Designing a minibinder against the putative metal-dependent hydrolase H7C19_12040

The target is the putative metal-dependent hydrolase H7C19_12040, or possibly one domain of it.

Target sequence: MDDLRYPIGRFAYEGDVSPAQRESWIRDIATLPEALAEAVNGLTTAQLDTPYREGGWTVRQVVHHVGDSHMNSLIRFKLALTEENPTIKPYEEQLWAELTDTRSLSIEPSLTLISALHLRWVTLLESLSEADYARTFYHPGSGETVRLDRCLGTYSWHGKHHTAHITALRKRMGW

Starting binder sequence: SEIERAMESLKYRYKVFRRYADDDDRRLLRRLFRALIRILREDDDGDFEDNDRYRRLMRQWRRVLRRAMDNMPADSPFI

Modelled complex:
Amino acid sequence: MDDLRYPIGRFAYEGDVSPAQRESWIRDIATLPEALAEAVNGLTTAQLDTPYREGGWTVRQVVHHVGDSHMNSLIRFKLALTEENPTIKPYEEQLWAELTDTRSLSIEPSLTLISALHLRWVTLLESLSEADYARTFYHPGSGETVRLDRCLGTYSWHGKHHTAHITALRKRMGW
Amino acid sequence: SEIERAMESLKYRYKVFRRYADDDDRRLLRRLFRALIRILREDDDGDFEDNDRYRRLMRQWRRVLRRAMDNMPADSPFI
């Protein structure tokens, strides 16, 4: 079950984030929209409505969730860059995933959203200084103060994590 | 304040995770929540993290939350 839940493992990174590591994570953010679009390319309605694991989200829900999650992340970056350790508002991703636009809508609007969102995100990420990457926000859900450089790493993983849910499902099913 | 942030985090996590806890864990979570909130409300100095009882209750709290997470449809909570 953990292999299905975490096909590329959990995010883990020890120590200070080097400039080289940041550059690698920014490249991951930059390439995610294309990788996700390729992972879902050619899937039928029935395939999109297949859970990536027993008890998990469908592929459709995963795609829309990536849009929701990464939209929230860009907002948190901007809050942390313009305020001193702001408290962000967590969202209930499990409840959001059941809303009509996530449950039933075609994936194309979210693929378009993710592409545009990530272009703006990468533009911002490439402009940030060392001091900017040390800025933080407070996440009341986790109870943690989160540095932007670690947030970058988390979302580099998060995009690949959900893409792997889809590509691993395709491999298992022979799609 | 640190106390207010800690209380906010406990309240949020209680609301979310109780939906995914089984009956025994829901009762445990409620007891832990009440005890932790009481410690925070009674802390005048902001040193609750040094309190041995607080630390012990938080360890139990985290274990219950981990069990509840196994029942969630999402595999990327709270990032």

Every complex described here is a computer model, and every binding outcome is a prediction drawn from those models, not a measurement.

The first round makes two substitutions, M69A in the binder's third helix and S76T in its C-terminal loop, and the result scores above the starting design. Position 69 only grazes target Arg5, whether it holds methionine or alanine. Binder Ser76 hydrogen-bonds to target His162, whereas Thr76 gives up that bond and rests against target Trp157, His158 and His161. Threonine's extra methyl group plausibly fills space among these rings, though the two substitutions are not tested apart. Both are kept in the parent sequence, the best design so far, on which the next round builds.

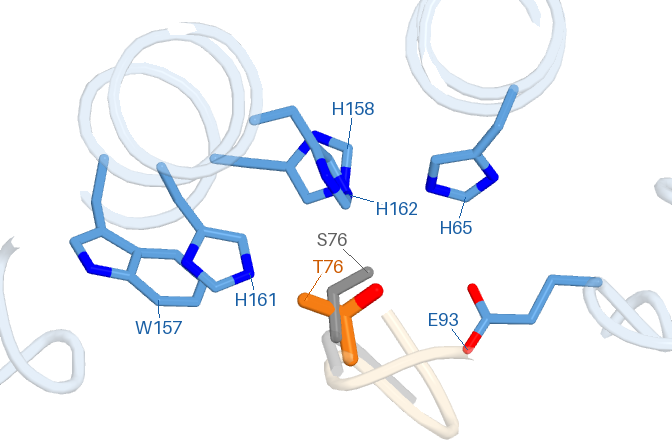
S76T near target Trp157, His158, His161 and His162, with the old side chain gray, the new one orange and target residues blue. Here and below, any dashes link polar atoms that lie close in one sampled model; the text counts only contacts that most of the models share.

Round two pairs R19L in the first helix with P73V in the loop, and it scores far below the parent sequence. Binder Arg19 forms a salt bridge with target Glu92 and touches Leu95, while leucine makes no lasting contact. Val73 still lies against target Gly56 and Trp57, but it trades proline's backbone hydrogen bond with Trp57 for one with Gln94. Either the lost charge pair or a loop deprived of proline's stiffness could be responsible. Neither substitution is kept.

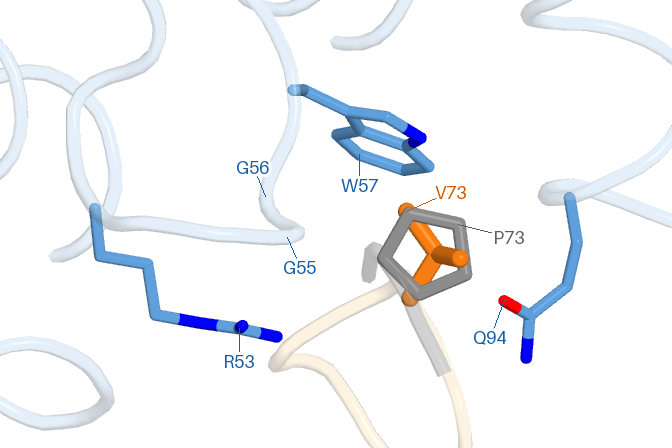
P73V beside target Arg53, Gly56, Trp57 and Gln94.

Next come R5Y and R13Y, both in the first helix, which together are predicted to weaken binding. Binder Tyr5 leans on target Tyr138 as the arginine does, but without the backbone hydrogen bond. Binder Tyr13 covers target Gly141 and Ser142 yet loses the hydrogen bond to the Gly141 backbone, and binder Ser9 loses its bond to the target Pro140 backbone. Ring contact appears to be a poor exchange for hydrogen bonds along this stretch, and the pair is dropped.

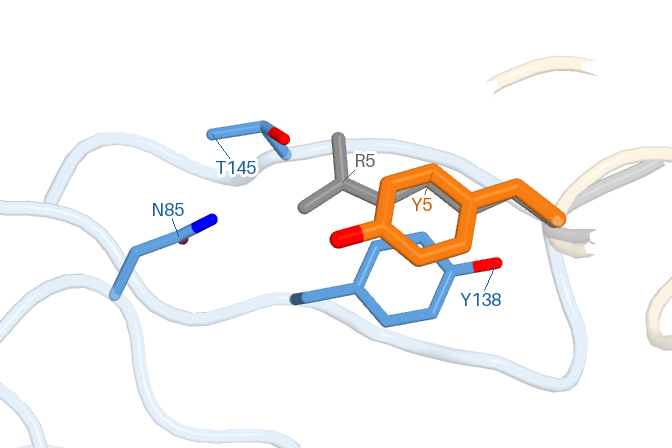
R5Y with target Asn85, Tyr138 and Thr145.

In round four, the loop substitution D75L scores far below the parent sequence and is discarded. Binder Asp75 forms salt bridges with target Arg5 and Arg53, and hydrogen-bonds to Tyr52 and, through a backbone bond, to Tyr6. Leucine is similar in size and still touches target Arg5 and Tyr6, but it makes none of these polar links. Binder Pro73, Thr76 and Ile79 also lose contacts, which suggests that the carboxylate both satisfies two positive charges and holds the surrounding loop in place.

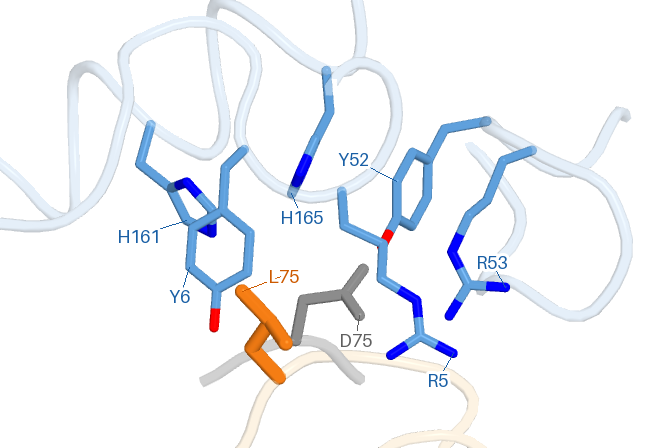
D75L among target Arg5, Tyr6, Tyr52 and Arg53.

Round five introduces D70Q in the third helix and leaves predicted binding essentially unchanged. Aspartate and glutamine make the same backbone hydrogen bond with target Arg5, so the charge at binder position 70 seems to matter little. The parent sequence keeps Asp70.

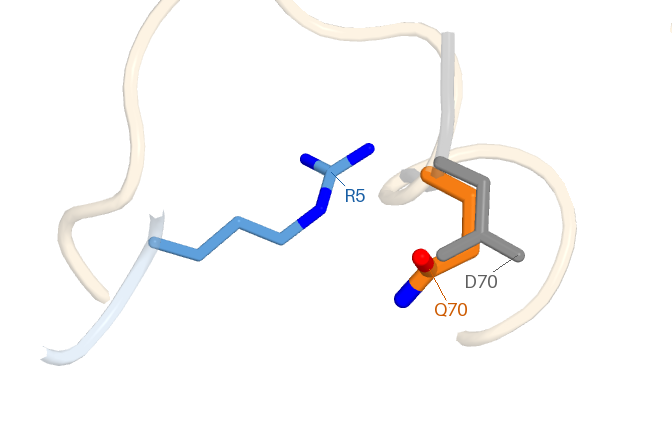
D70Q next to target Arg5.

Combining Y20A in the first helix with D70N, round six scores about level with the parent sequence. Binder Asn70 preserves the backbone bond with target Arg5. Shortening binder Tyr20 to alanine removes its contact with target Gln94, so that contact probably contributes little, unless the other substitution masks a cost. Neither is carried forward.

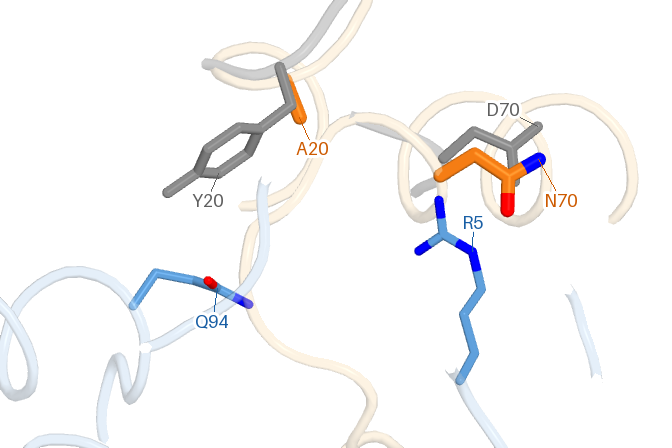
D70N and Y20A with target Arg5 and Gln94.

The loop substitution A74G, in round seven, is predicted to strengthen binding. Binder Ala74 rests on target Trp57, while glycine gives up that contact and makes a backbone hydrogen bond with target Gln94. Next door, binder Asp75 loses its backbone bond with target Tyr6 but gains others with Tyr52 and His161. Glycine can adopt backbone angles that other residues cannot, and this freedom probably lets the loop settle more closely. Gly74 joins the parent sequence.

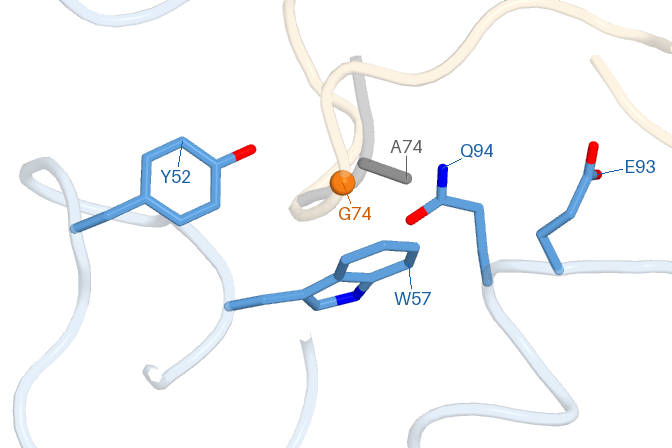
A74G with target Tyr52, Trp57, Glu93 and Gln94.

With D75K and P77Q together in the loop, round eight scores far below the parent sequence. Binder Lys75 loses the salt bridges and hydrogen bonds of the aspartate, leaving only a new backbone bond with target Glu93. Binder Gln77 loses the contact that proline makes with target Trp157, and Thr76 between them loses its hold on target His65, Glu93 and His158. Repulsion between the lysine and the target's two arginines is a likely cause, although this round cannot separate the substitutions. Both are set aside.

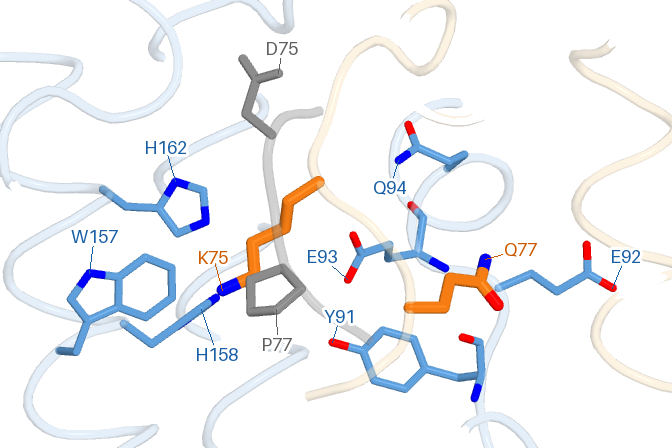
D75K and P77Q near target Glu93, Gln94, Trp157 and His158.

Round nine places E8K and R13L in the first helix, with no appreciable change in predicted binding. Binder Lys8 no longer touches target Pro140 as the glutamate does. Binder Leu13 stays against target Gly141 but cannot hydrogen-bond to it through its side chain, while binder Phe78 picks up contacts with target His139 and Ser142. The losses are either minor or offset, and the parent sequence stays as it is.

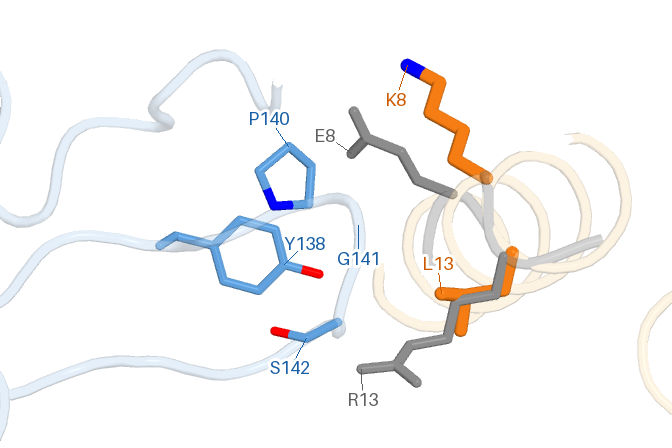
R13L and E8K beside target Tyr138, Pro140, Gly141 and Ser142.

M72E, a loop substitution, is predicted in round ten to weaken binding sharply. Like methionine, binder Glu72 makes a backbone bond with target Arg53 and lies against Gln94, and it even adds a hydrogen bond to Gln94. Elsewhere contacts are both gained and lost, with binder Pro73 losing its backbone bond to target Arg53. These shifts do not clearly explain so large a drop. One possibility is that a polar group is costly to shield from water here, and that a new hydrogen bond does not repay the cost. Met72 stays.

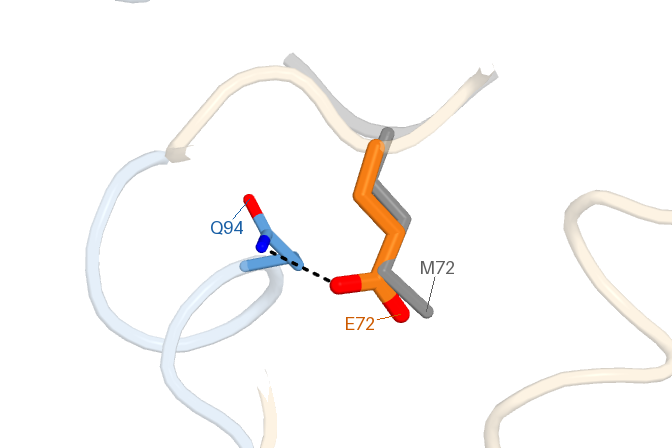
M72E against target Gln94.

Round eleven tries G74W, which scores below the parent sequence. Binder Trp74 spreads across target Trp57, Glu93 and Gln94, but glycine's backbone bond with Gln94 disappears, as does the one between binder Pro73 and target Arg53. Since both alanine and tryptophan trail glycine, backbone fit seems to count for more at this position than side-chain contact. Gly74 is retained.

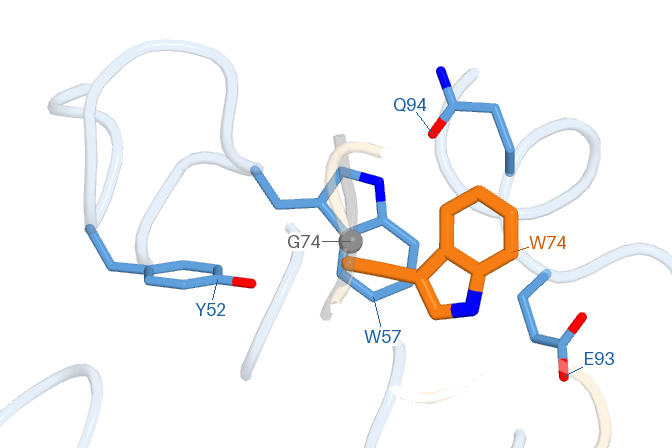
G74W with target Tyr52, Trp57, Glu93 and Gln94.

In round twelve, R13Q in the first helix scores above the parent sequence. Binder Gln13 keeps the hydrogen bond to the target Gly141 backbone with a shorter, neutral side chain. Further along the helix, binder Arg5 gains hydrogen bonds to target Thr87 and the Asn85 backbone, and binder Ser9 moves against target Pro140 while losing a bond to Gly141. The helix may seat better when position 13 is less bulky yet can still donate a hydrogen bond, a combination that neither tyrosine nor leucine offers. Gln13 is carried forward.

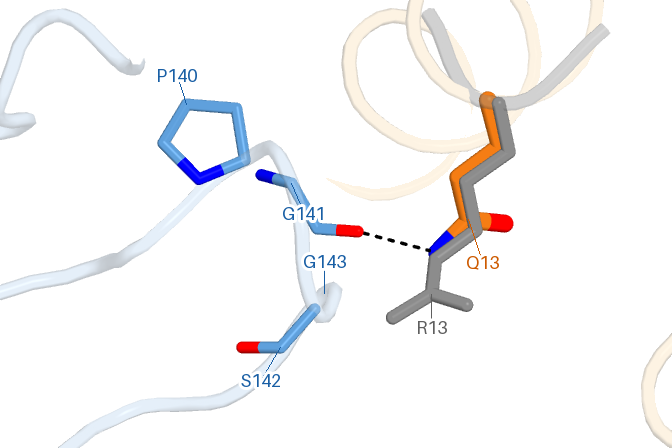
R13Q beside target Pro140, Gly141, Ser142 and Gly143.

Round thirteen combines R5L and M72Y, and the pair is predicted to weaken binding greatly. Binder Leu5 keeps the contact and backbone bond with target Tyr138 but cannot make the arginine's hydrogen bonds to Asn85 and Thr87. Binder Tyr72 hydrogen-bonds to target Gln94, and its backbone bond switches from target Arg53 to target Arg5. Either change could be costly, since earlier replacements at both positions also appear in lower-scoring designs. Neither is adopted.

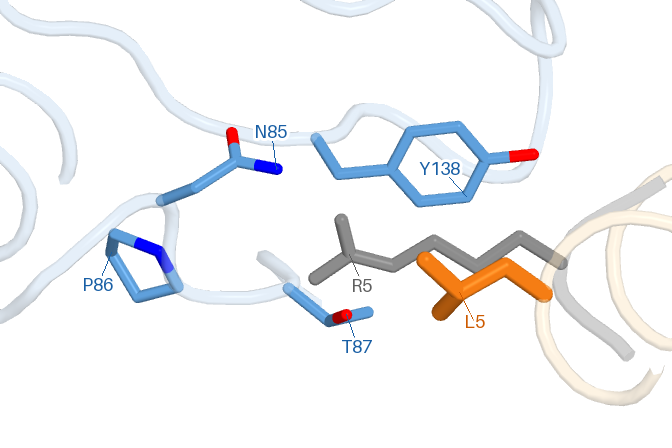
R5L with target Asn85, Pro86, Thr87 and Tyr138.

Near the end of the loop, round fourteen makes F78G and scores much the same as the parent sequence. Binder Phe78 lies over target Gly141 and Ser142, whereas glycine only brushes His139. Removing a whole ring has little effect, which suggests that this contact is peripheral. The parent sequence keeps Phe78.

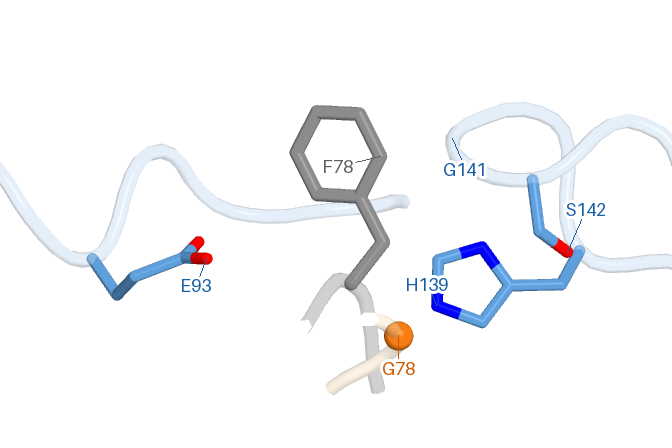
F78G near target His139, Gly141 and Ser142.

M7K, in round fifteen, makes no real difference to predicted binding and is not taken up. Neither methionine nor lysine at this first-helix position stays in touch with the target, so the side chain presumably lies outside the interface.

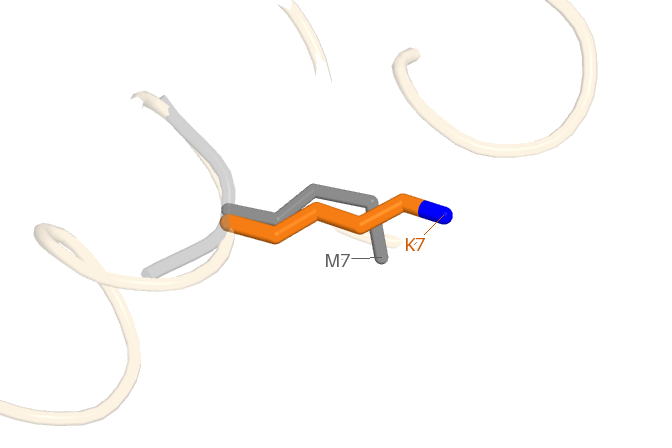
M7K, with no target residue close enough to be drawn.

Round sixteen makes D70E, which scores on a par with the parent sequence and is also left out. The backbone bond with target Arg5 survives, as it does with glutamine and asparagine. Binder position 70 apparently tolerates changes of both length and charge.

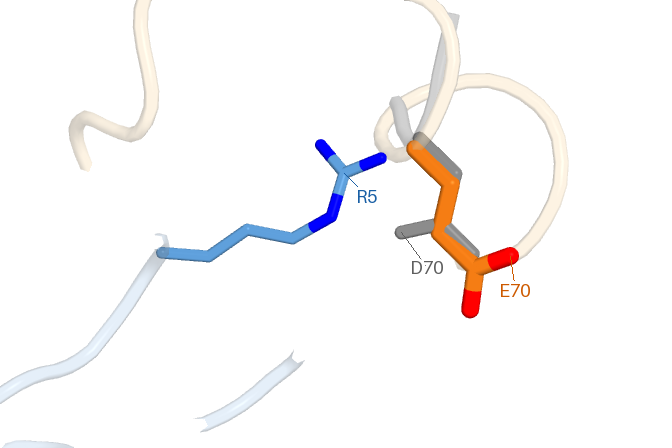
D70E next to target Arg5.

In round seventeen, D75K on its own scores far below the parent sequence and is rejected. Binder Lys75 merely skims target Gln94 and His161, and all of the aspartate's salt bridges and hydrogen bonds are gone. Binder Thr76 also pulls away from target Trp57 and His65. The charge reversal is therefore enough to cause a large drop without P77Q. Read alongside D75L, it suggests that this site needs a negative charge.

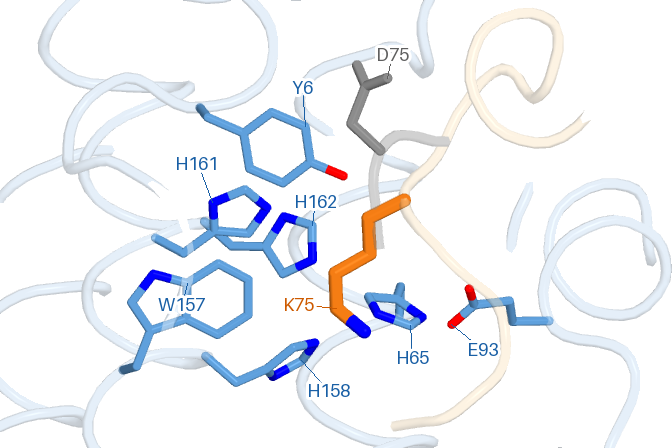
D75K near target Tyr6, His65, Glu93 and His161.

The best design overall is the one from round twelve. It carries R13Q, M69A, A74G and S76T, scores far above the starting design, and has a confidently predicted interface.

Final binder sequence: SEIERAMESLKYQYKVFRRYADDDDRRLLRRLFRALIRILREDDDGDFEDNDRYRRLMRQWRRVLRRAADNMPGDTPFI

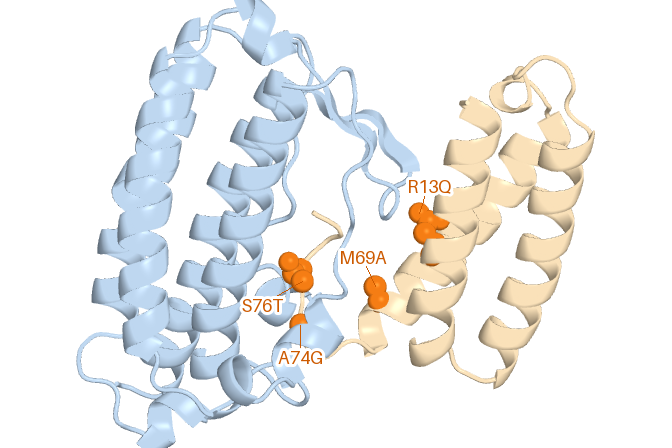
The whole final complex, with the target pale blue, the binder pale orange and the side chains that differ from the start as orange spheres.

The predictions favor a binder anchored by its C-terminal loop. The clearest preference is for aspartate at position 75, facing target Arg5, Arg53 and Tyr52. Around it, they favor methionine at 72 and glycine at 74. Threonine at 76, among target Trp57, His65 and His158, and the prolines at 73 and 77 also look worth keeping, though each was changed only alongside another residue. Binder Ile79 lies against target Thr154, Tyr155 and His158, but was never varied.

On the first helix, the predictions favor hydrogen-bond donors, above all glutamine at 13 for the target Gly141 backbone. Paired substitutions give weaker support to arginine at 5 for target Asn85 and Thr87, and to arginine at 19 for target Glu92. Binder positions 7, 70 and 78 appear tolerant, as probably do 8 and 20. The changes to avoid are a hydrophobic or positive residue at 75, an acidic one at 72, bulk at 74, and any trade of these polar links for mere surface contact.